The target is ABR034Wp from Eremothecium gossypii.

Target sequence: MSLTNGEENEEVLFCEKAKLLIFDSDTKGYTSRGVGELKLLRKKDDKGKVRVLMRSEGMGHVLLNTSVVKSFKYQPIDADNENLIKWPIITDGKLETFIIKVKQKADGRRLVGAVADAQQAMEGHHHHHH

Starting binder, an 87-residue minibinder: MRELTKEERELYSPTVLAEDNFAIAKGFVRTGTASQYGMALKMKDMIIKQINSPEVSEELKAEFRALYKEILPVIAKMARELKEAQQ

Computed backbone of the complex, before any changes:
């Protein structure tokens, strides 16, 4: 039983230290929301429910907690910056693109692969009402 | 003794933030599509802000200026493609 994170019914598909960057329309640029541990989590009893959870280093505040959407593209910024991952998020009905930064390019490739594998596993859970 | 690791100091550095913004803008300019037009406009605004920021080194500002020249035709192409797709 987990006393602090509510993750006991989820398997960890990816876990690394990361920095979360969010575009700030007032300053016209990406700014750091925080640094902490990022986990890609999937419900053990429902492969259609995948989320990303990130908690701040130190205090453990939730920096990011959002579902992975099958139709969204979670991709590196480009081939030169494979450790910078575009993360589309809908907030209050508006699409925003957060940037997840990991330390090494290999970690970025592993995150992108883990999300893609999880999205592919979702394919068996839709299309029964036609 | 110390409160932050070397790694943590690098992650919060204003210099690192400026470099992150450059990498984000560069990737967007060189890999973007018409479906990302709104984001391209945000990147143009961000590039201008970085060029005018006292916290950005003159060396990095020069790179941002070069990227600004690259993004203008990209935005123009995206705008034309969106207009044509609406016809």
């Amino acid at each position: 039983m987990s006393l602090t994170n509510g993750e006991e019914n989820e398997e960890v598909l990816f876990c690394e230290k990361a920095k979360l960057l969010i575009f700030d329309s007032d300053t016209k640029g990406y700014t750091s929301r925080g640094v902490g541990e990022l986990k890609l989590l999937r419900k053990k009893d429902d492969k259609g429910k995948v989320r990303v959870l990130m908690r701040s280093e130190g205090m453990g505040h939730v920096l990011l907690n959002t579902s992975v959407v099958k139709s969204f593209k979670y991709q590196p910024i480009d081939a030169d910056n494979e450790n910078l991952i575009k993360w589309p998020i809908i907030t209050d009905g508006k699409l925003e693109t957060f940037i997840i930064k990991v330390k090494q390019k290999a970690d970025g490739r592993r995150l992108v692969g883990a999300v893609a594998d999880a999205q592919q596993a979702m394919e068996g859970h839709h299309h029964h009402h036609h | 003794m110390r409160e932050l690791t070397k790694e943590e100091r690098e992650l919060y550095s204003p210099t690192v933030l400026a470099e992150d913004n450059f990498a984000i803008a560069k990737g967007f300019v060189r890999t973007g599509t018409a479906s990302q037009y709104g984001m391209a406009l945000k990147m143009k605004d961000m590039i201008i802000k970085q060029i005018n920021s006292p916290e950005v080194s003159e060396e990095l500002k020069a790179e941002f200026r070069a990227l600004y020249k690259e993004i203008l035709p990209v935005i123009a192409k995206m705008a034309r493609e969106l207009k044509e797709a609406q016809q």

Each structure and effect described here rests on a computed model of the interface, and none has been measured.

Trial 1 changes binder glutamate 7 to lysine and leucine 17 to lysine, and predicted affinity stays about the same. Glu7, in the first helix, forms a salt bridge with target Lys103, whereas Lys7 carries the same charge as that residue and only grazes it. In the following loop, Leu17 rests against target Thr31, but Lys17 finds no steady partner. The binder also shifts: its Val16 settles on target Tyr30 and Thr31, and its Asp45 pairs with target Lys28. These gains may offset the losses. The starting design remains the current lead.

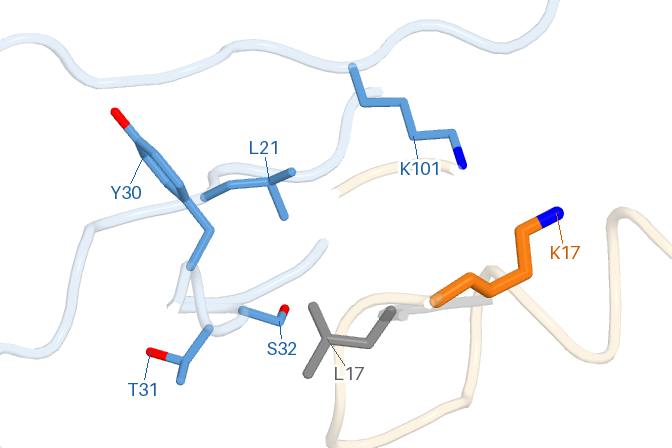
Binder leucine 17 to lysine near target Tyr30 and Thr31, with the old side chain in gray, the new one in orange and target residues in blue. Each close-up shows one of several predicted models, with close polar atoms joined by dashes; only those that persist from model to model count as bonds in the text.

Trial 2 mutates binder asparagine 21 to glutamine, in the second helix. Predicted affinity increases. Both amides lie against target Tyr30 and hydrogen bond to its backbone, so the local contacts do not explain the gain. The differences appear in the preceding binder loop, where Ser13 and Thr15 gain backbone hydrogen bonds to target Lys19 and Val16 meets target Leu21, although binder Asp20 loses its salt bridge to target Lys19. The longer side chain may let that loop sit more favorably. This design becomes the current lead.

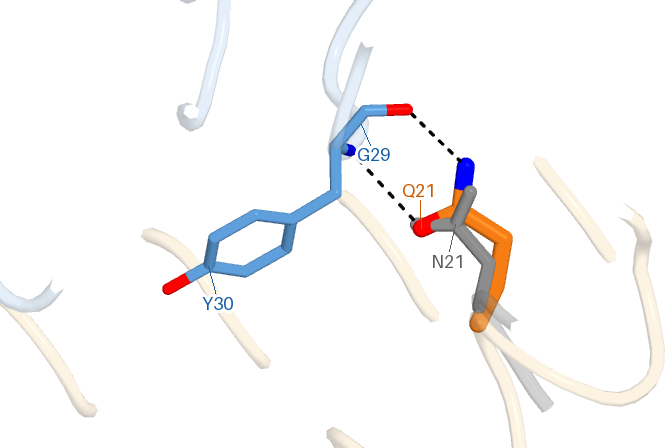
Binder asparagine 21 to glutamine, with target Gly29 and Tyr30.

In trial 3, binder alanine 23 to tyrosine and glycine 27 to alanine together leave the ranking essentially unchanged. Both original residues, in the second helix, make only glancing contact with the target. Tyr23 now reaches target Asn81, and the methyl group of Ala27 fits against target Ile77 and Asp78. Meanwhile, binder Lys26 loses its salt bridges to target Asp78 and Asp80, which may cancel the added packing. Neither mutation is kept.

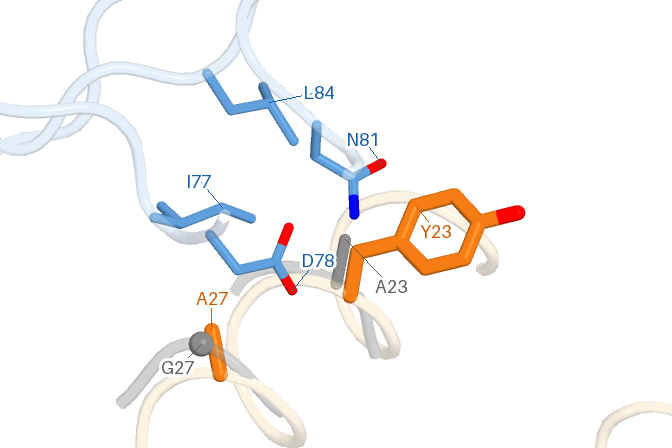
Binder alanine 23 to tyrosine and glycine 27 to alanine, with target Ile77, Asp78 and Asn81.

Trial 4 combines binder tyrosine 12 to aspartate with lysine 42 to histidine, and the predicted effect is negative. Tyr12, in the first helix, covers target Val35. Asp12 gives up that nonpolar contact for a salt bridge with target Lys17, but also brings its negative charge close to target Glu57. In the third helix, His42 leans on target Phe23 as Lys42 does. Lost packing and charge repulsion at position 12 are plausible causes, though the two mutations are not separated. The current lead stands.

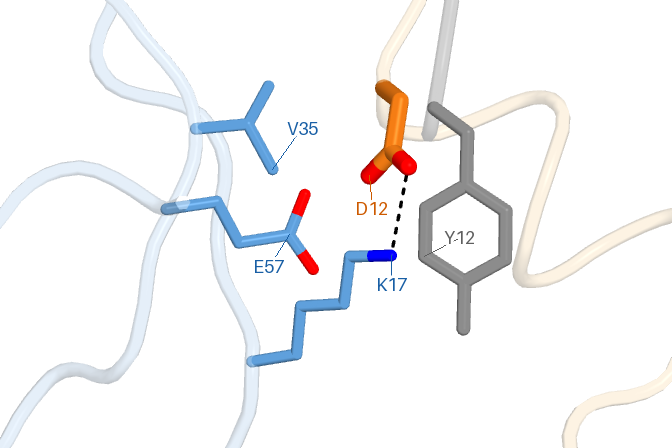
Binder tyrosine 12 to aspartate, with target Lys17, Val35 and Glu57.

Trial 5 takes binder methionine 46 to tyrosine. Predicted affinity falls sharply. From the third helix, Met46 lies across target Phe23, Lys28, Gly29 and Tyr30. Tyr46 keeps the contacts with Lys28 and Gly29 but loses both aromatic partners, and neighboring binder Asp45 loses its salt bridge to target Lys28. A flexible, nonpolar chain probably follows this surface better than a rigid ring can. The current lead keeps its methionine.

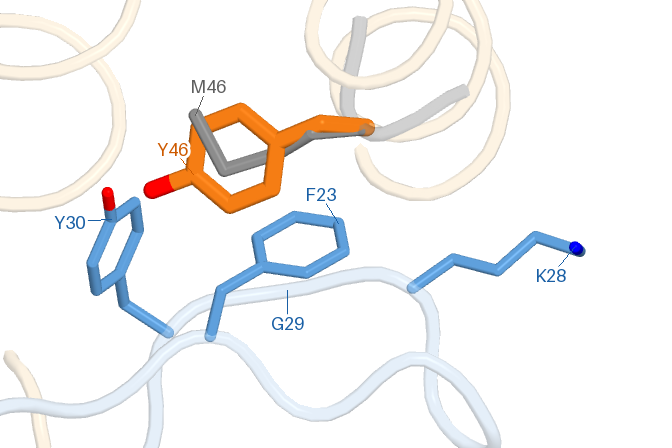
Binder methionine 46 to tyrosine, with target Phe23, Lys28, Gly29 and Tyr30.

Trial 6, binder methionine 46 to tryptophan, is predicted to destabilize the complex considerably. Trp46 touches target Lys28 and Gly29 and adds a hydrogen bond to the backbone of Lys28, yet it too misses target Phe23 and Tyr30. Binder Phe28 does gain a contact with target Tyr30, without rescuing the design. Since tryptophan is large and hydrophobic, the result suggests that shape matters here more than added nonpolar surface. The mutation is dropped.

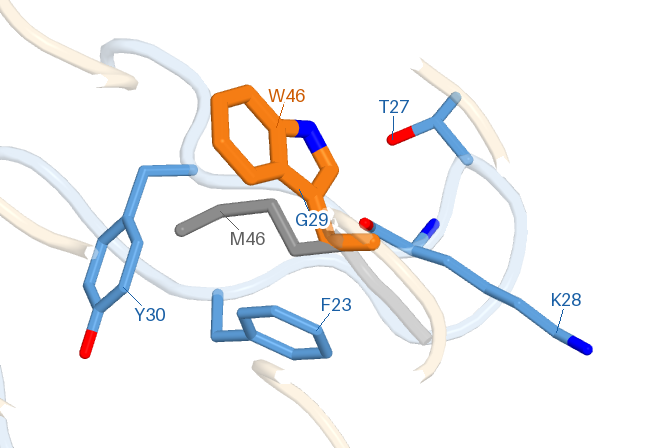
Binder methionine 46 to tryptophan, with target Phe23, Lys28, Gly29 and Tyr30.

Trial 7 pairs binder lysine 6 to glutamate with leucine 11 to tryptophan, and predicted affinity holds roughly level. Position 6 has no lasting contact with the target in either form. Leu11, in the first helix, sits among target Lys17, Lys101 and Lys103, whose long side chains offer nonpolar surface below their charged tips. Trp11 keeps these partners and extends to target Ala18, Lys19, Val35 and Val102. However, binder Ser13 and Thr15 lose their backbone hydrogen bonds to target Lys19, so the larger ring may gain packing at the loop's expense. The current lead is unchanged.

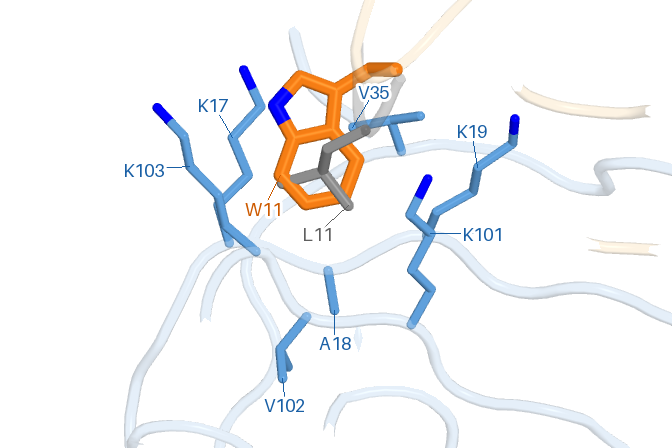
Binder leucine 11 to tryptophan, with target Lys17, Lys19, Val35, Lys101 and Lys103.

With binder valine 16 to methionine and methionine 46 to glutamine, trial 8 ranks much lower. In the loop, Met16 retains the contacts of Val16 with target Leu21 and Tyr30 but loses target Thr31. Gln46 is close to methionine in length but has a polar end, and it touches only target Gly29. The mutation at 16 may contribute, but tyrosine, tryptophan and glutamine at 46 all lose target Phe23 and Tyr30, and all accompany large predicted losses. Both mutations are discarded.

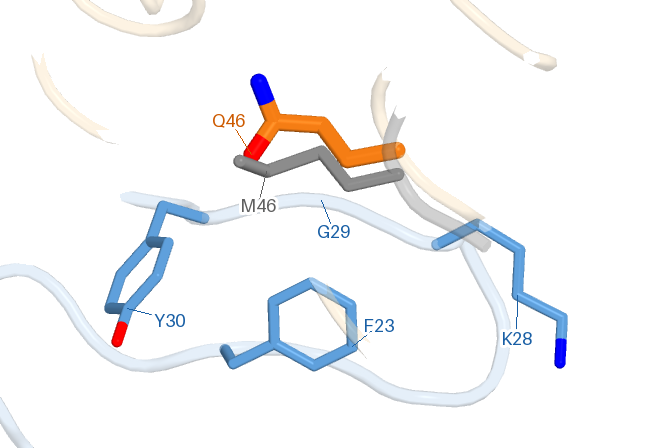
Binder methionine 46 to glutamine, with target Phe23, Lys28, Gly29 and Tyr30.

Trial 9 introduces binder leucine 11 to valine and glutamine 36 to arginine. Predicted affinity decreases steeply. Val11 loses the packing of Leu11 against target Lys17, Lys101 and Lys103 and merely brushes target Val35, while binder Glu7 also comes away from target Lys103. Loop position 36 hardly meets target Leu95 as either glutamine or arginine. The shorter side chain at 11 is therefore the likelier cause, which fits the tolerance of tryptophan there, though it is not tested alone. The current lead is retained.

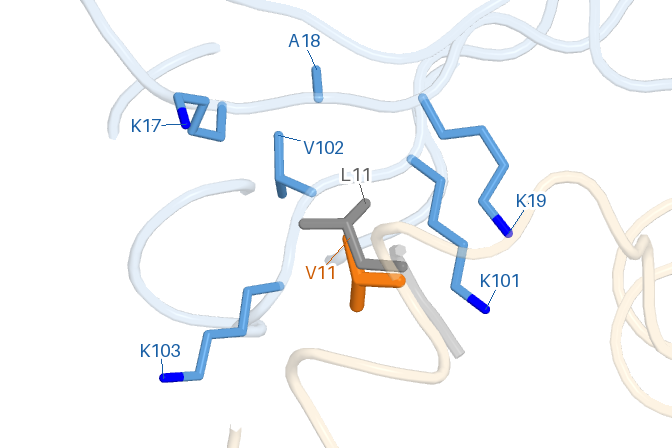
Binder leucine 11 to valine, with target Lys17, Lys101 and Lys103.

In trial 10, binder glutamate 8 to tyrosine has no appreciable predicted effect. In the current lead, this first-helix glutamate only skims target Lys103, and the tyrosine makes no steady contact at all. A distant hydrogen bond appears between binder Thr33 and target Lys86, without a net benefit. Position 8 seems to contribute little in this setting, and the mutation is not kept.

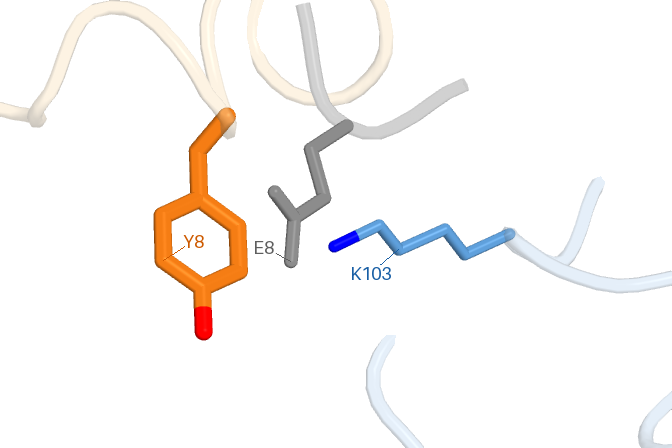
Binder glutamate 8 to tyrosine, with target Lys103.

Trial 11 changes binder glutamate 10 to aspartate and glycine 27 to alanine, and predicted affinity rises. Glu10, in the first helix, makes only faint contact with target Lys19 and Lys101, whereas Asp10 forms a backbone hydrogen bond with target Lys19. Ala27 again nestles against target Ile77 and Asp78, and alanine generally suits a helix better than glycine. Binder Lys49 gains a hydrogen bond to the backbone of target Thr27, while binder Lys26 again loses its salt bridges. Ala27 brought no net gain alongside Tyr23, and neither new mutation is tried alone, so the credit belongs to the pair. Both enter the current lead.

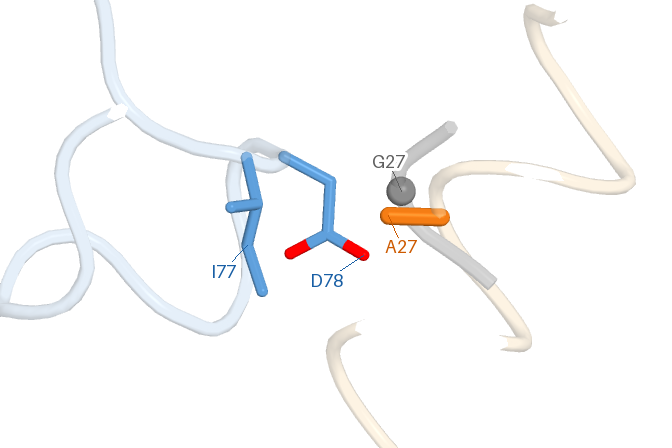
Binder glycine 27 to alanine, with target Ile77 and Asp78.

Trial 12, binder glutamate 7 to alanine with glutamine 21 to leucine, ranks lower. Ala7 is too short to keep more than a light touch on target Lys103. Leu21 of the binder still lies against target Tyr30, but it has no polar group to hydrogen bond with that residue's backbone. Binder Val16 also loses contact with target Tyr30. Any of these losses could contribute, and this trial cannot distinguish them. The current lead stays in place.

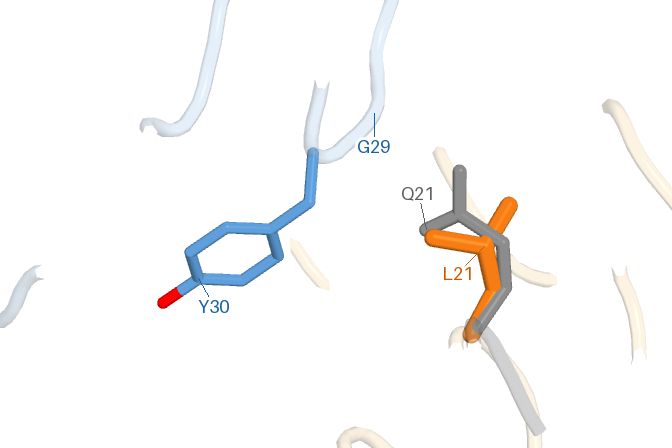
Binder glutamine 21 to leucine, with target Gly29 and Tyr30.

Trial 13 mutates binder glutamine 86 to alanine. Predicted affinity is practically unaffected. The position lies at the end of the fourth helix, and neither side chain engages the target steadily, so little change would be expected. The current lead keeps Gln86.

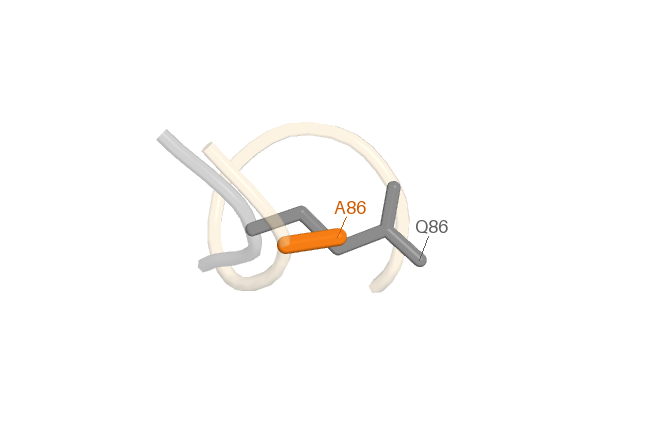
Binder glutamine 86 to alanine, with no target residue close enough to be drawn.

In trial 14, binder glutamate 7 to aspartate gives a neutral predicted effect. The charge is preserved, but the shorter Asp7 gives up the packing against target Lys103 and only grazes that residue and target Gln104. Together with trial 1, this suggests that close contact from position 7 is dispensable. The mutation is not carried forward.

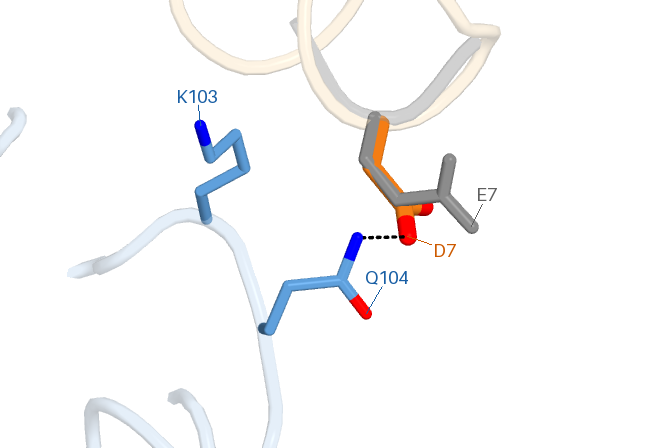
Binder glutamate 7 to aspartate, with target Lys103 and Gln104.

Trial 15 takes binder glutamine 21 to valine, and the design ranks about level with the current lead. Val21 loses both the packing on target Tyr30 and the hydrogen bond to its backbone. The contacts do not explain why this costs so little. That hydrogen bond appears not to be essential in this design, so its loss alone is a poor explanation for trial 12. The current lead retains Gln21.

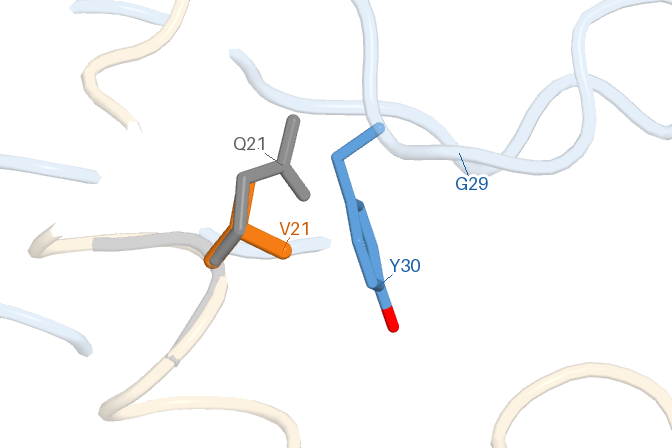
Binder glutamine 21 to valine, with target Gly29 and Tyr30.

Trial 16 combines binder tyrosine 12 to lysine with aspartate 20 to threonine. The predicted effect is strongly negative. Lys12 abandons target Val35 and finds no steady replacement. In the second helix, Asp20 forms a salt bridge with target Lys101, while the uncharged Thr20 scarcely reaches it. Binder Leu11 also loses target Lys103, and binder Val16 loses target Leu21 and Ser32. Removing a nonpolar contact and a charge pair together probably loosens this whole region, although their separate shares are unknown. Neither mutation is adopted.

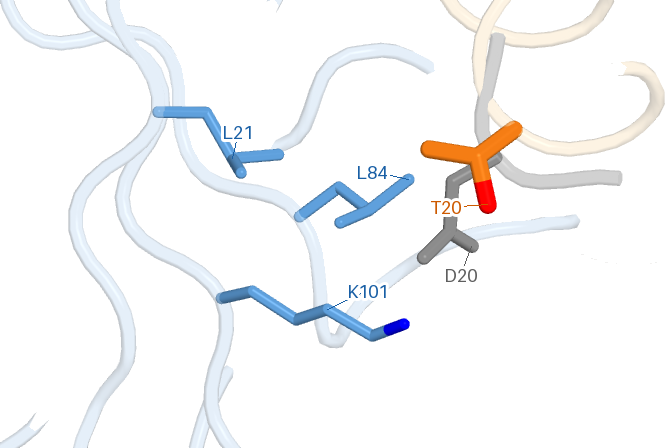
Binder aspartate 20 to threonine, with target Leu21, Leu84 and Lys101.

The best design overall is that of trial 11, carrying glutamate 10 to aspartate, asparagine 21 to glutamine and glycine 27 to alanine. It ranks far higher than the starting design, and its interface is predicted with confidence.

Final binder sequence: MRELTKEERDLYSPTVLAEDQFAIAKAFVRTGTASQYGMALKMKDMIIKQINSPEVSEELKAEFRALYKEILPVIAKMARELKEAQQ

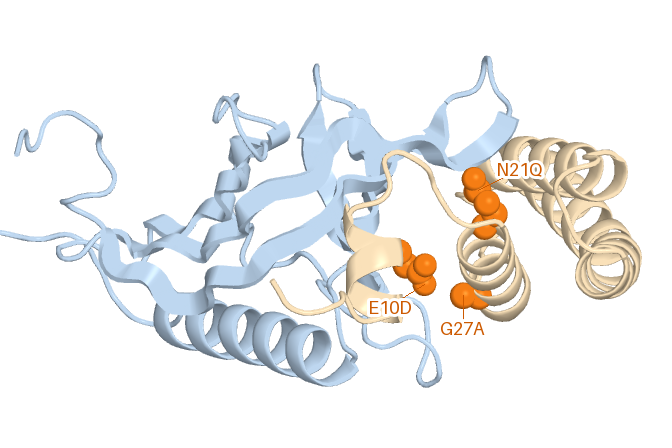
The whole final complex, with the target in pale blue, the binder in pale orange and the side chains that differ from the start as orange spheres.

For this target, the predictions most clearly favor a flexible, nonpolar methionine at binder position 46, against target Phe23, Lys28 and Gly29. They also favor a hydrophobic side chain at binder position 11 that reaches target Lys17, Lys101 and Lys103, with leucine sufficient and tryptophan tolerated. Paired mutations support keeping binder Tyr12 on target Val35 and a negative charge at binder position 20 beside target Lys101. Glutamine is preferred to asparagine at binder position 21, near target Tyr30, although valine does about as well in the improved design. Binder Asp10, by target Lys19, and the small Ala27, against target Ile77 and Asp78, are favored together. Binder positions 7, 8 and 86 appear permissive. The predictions argue against aromatic rings at binder position 46 and, less directly, against glutamine there, a shorter side chain at 11, a charged residue at 12 and the loss of the acid at 20.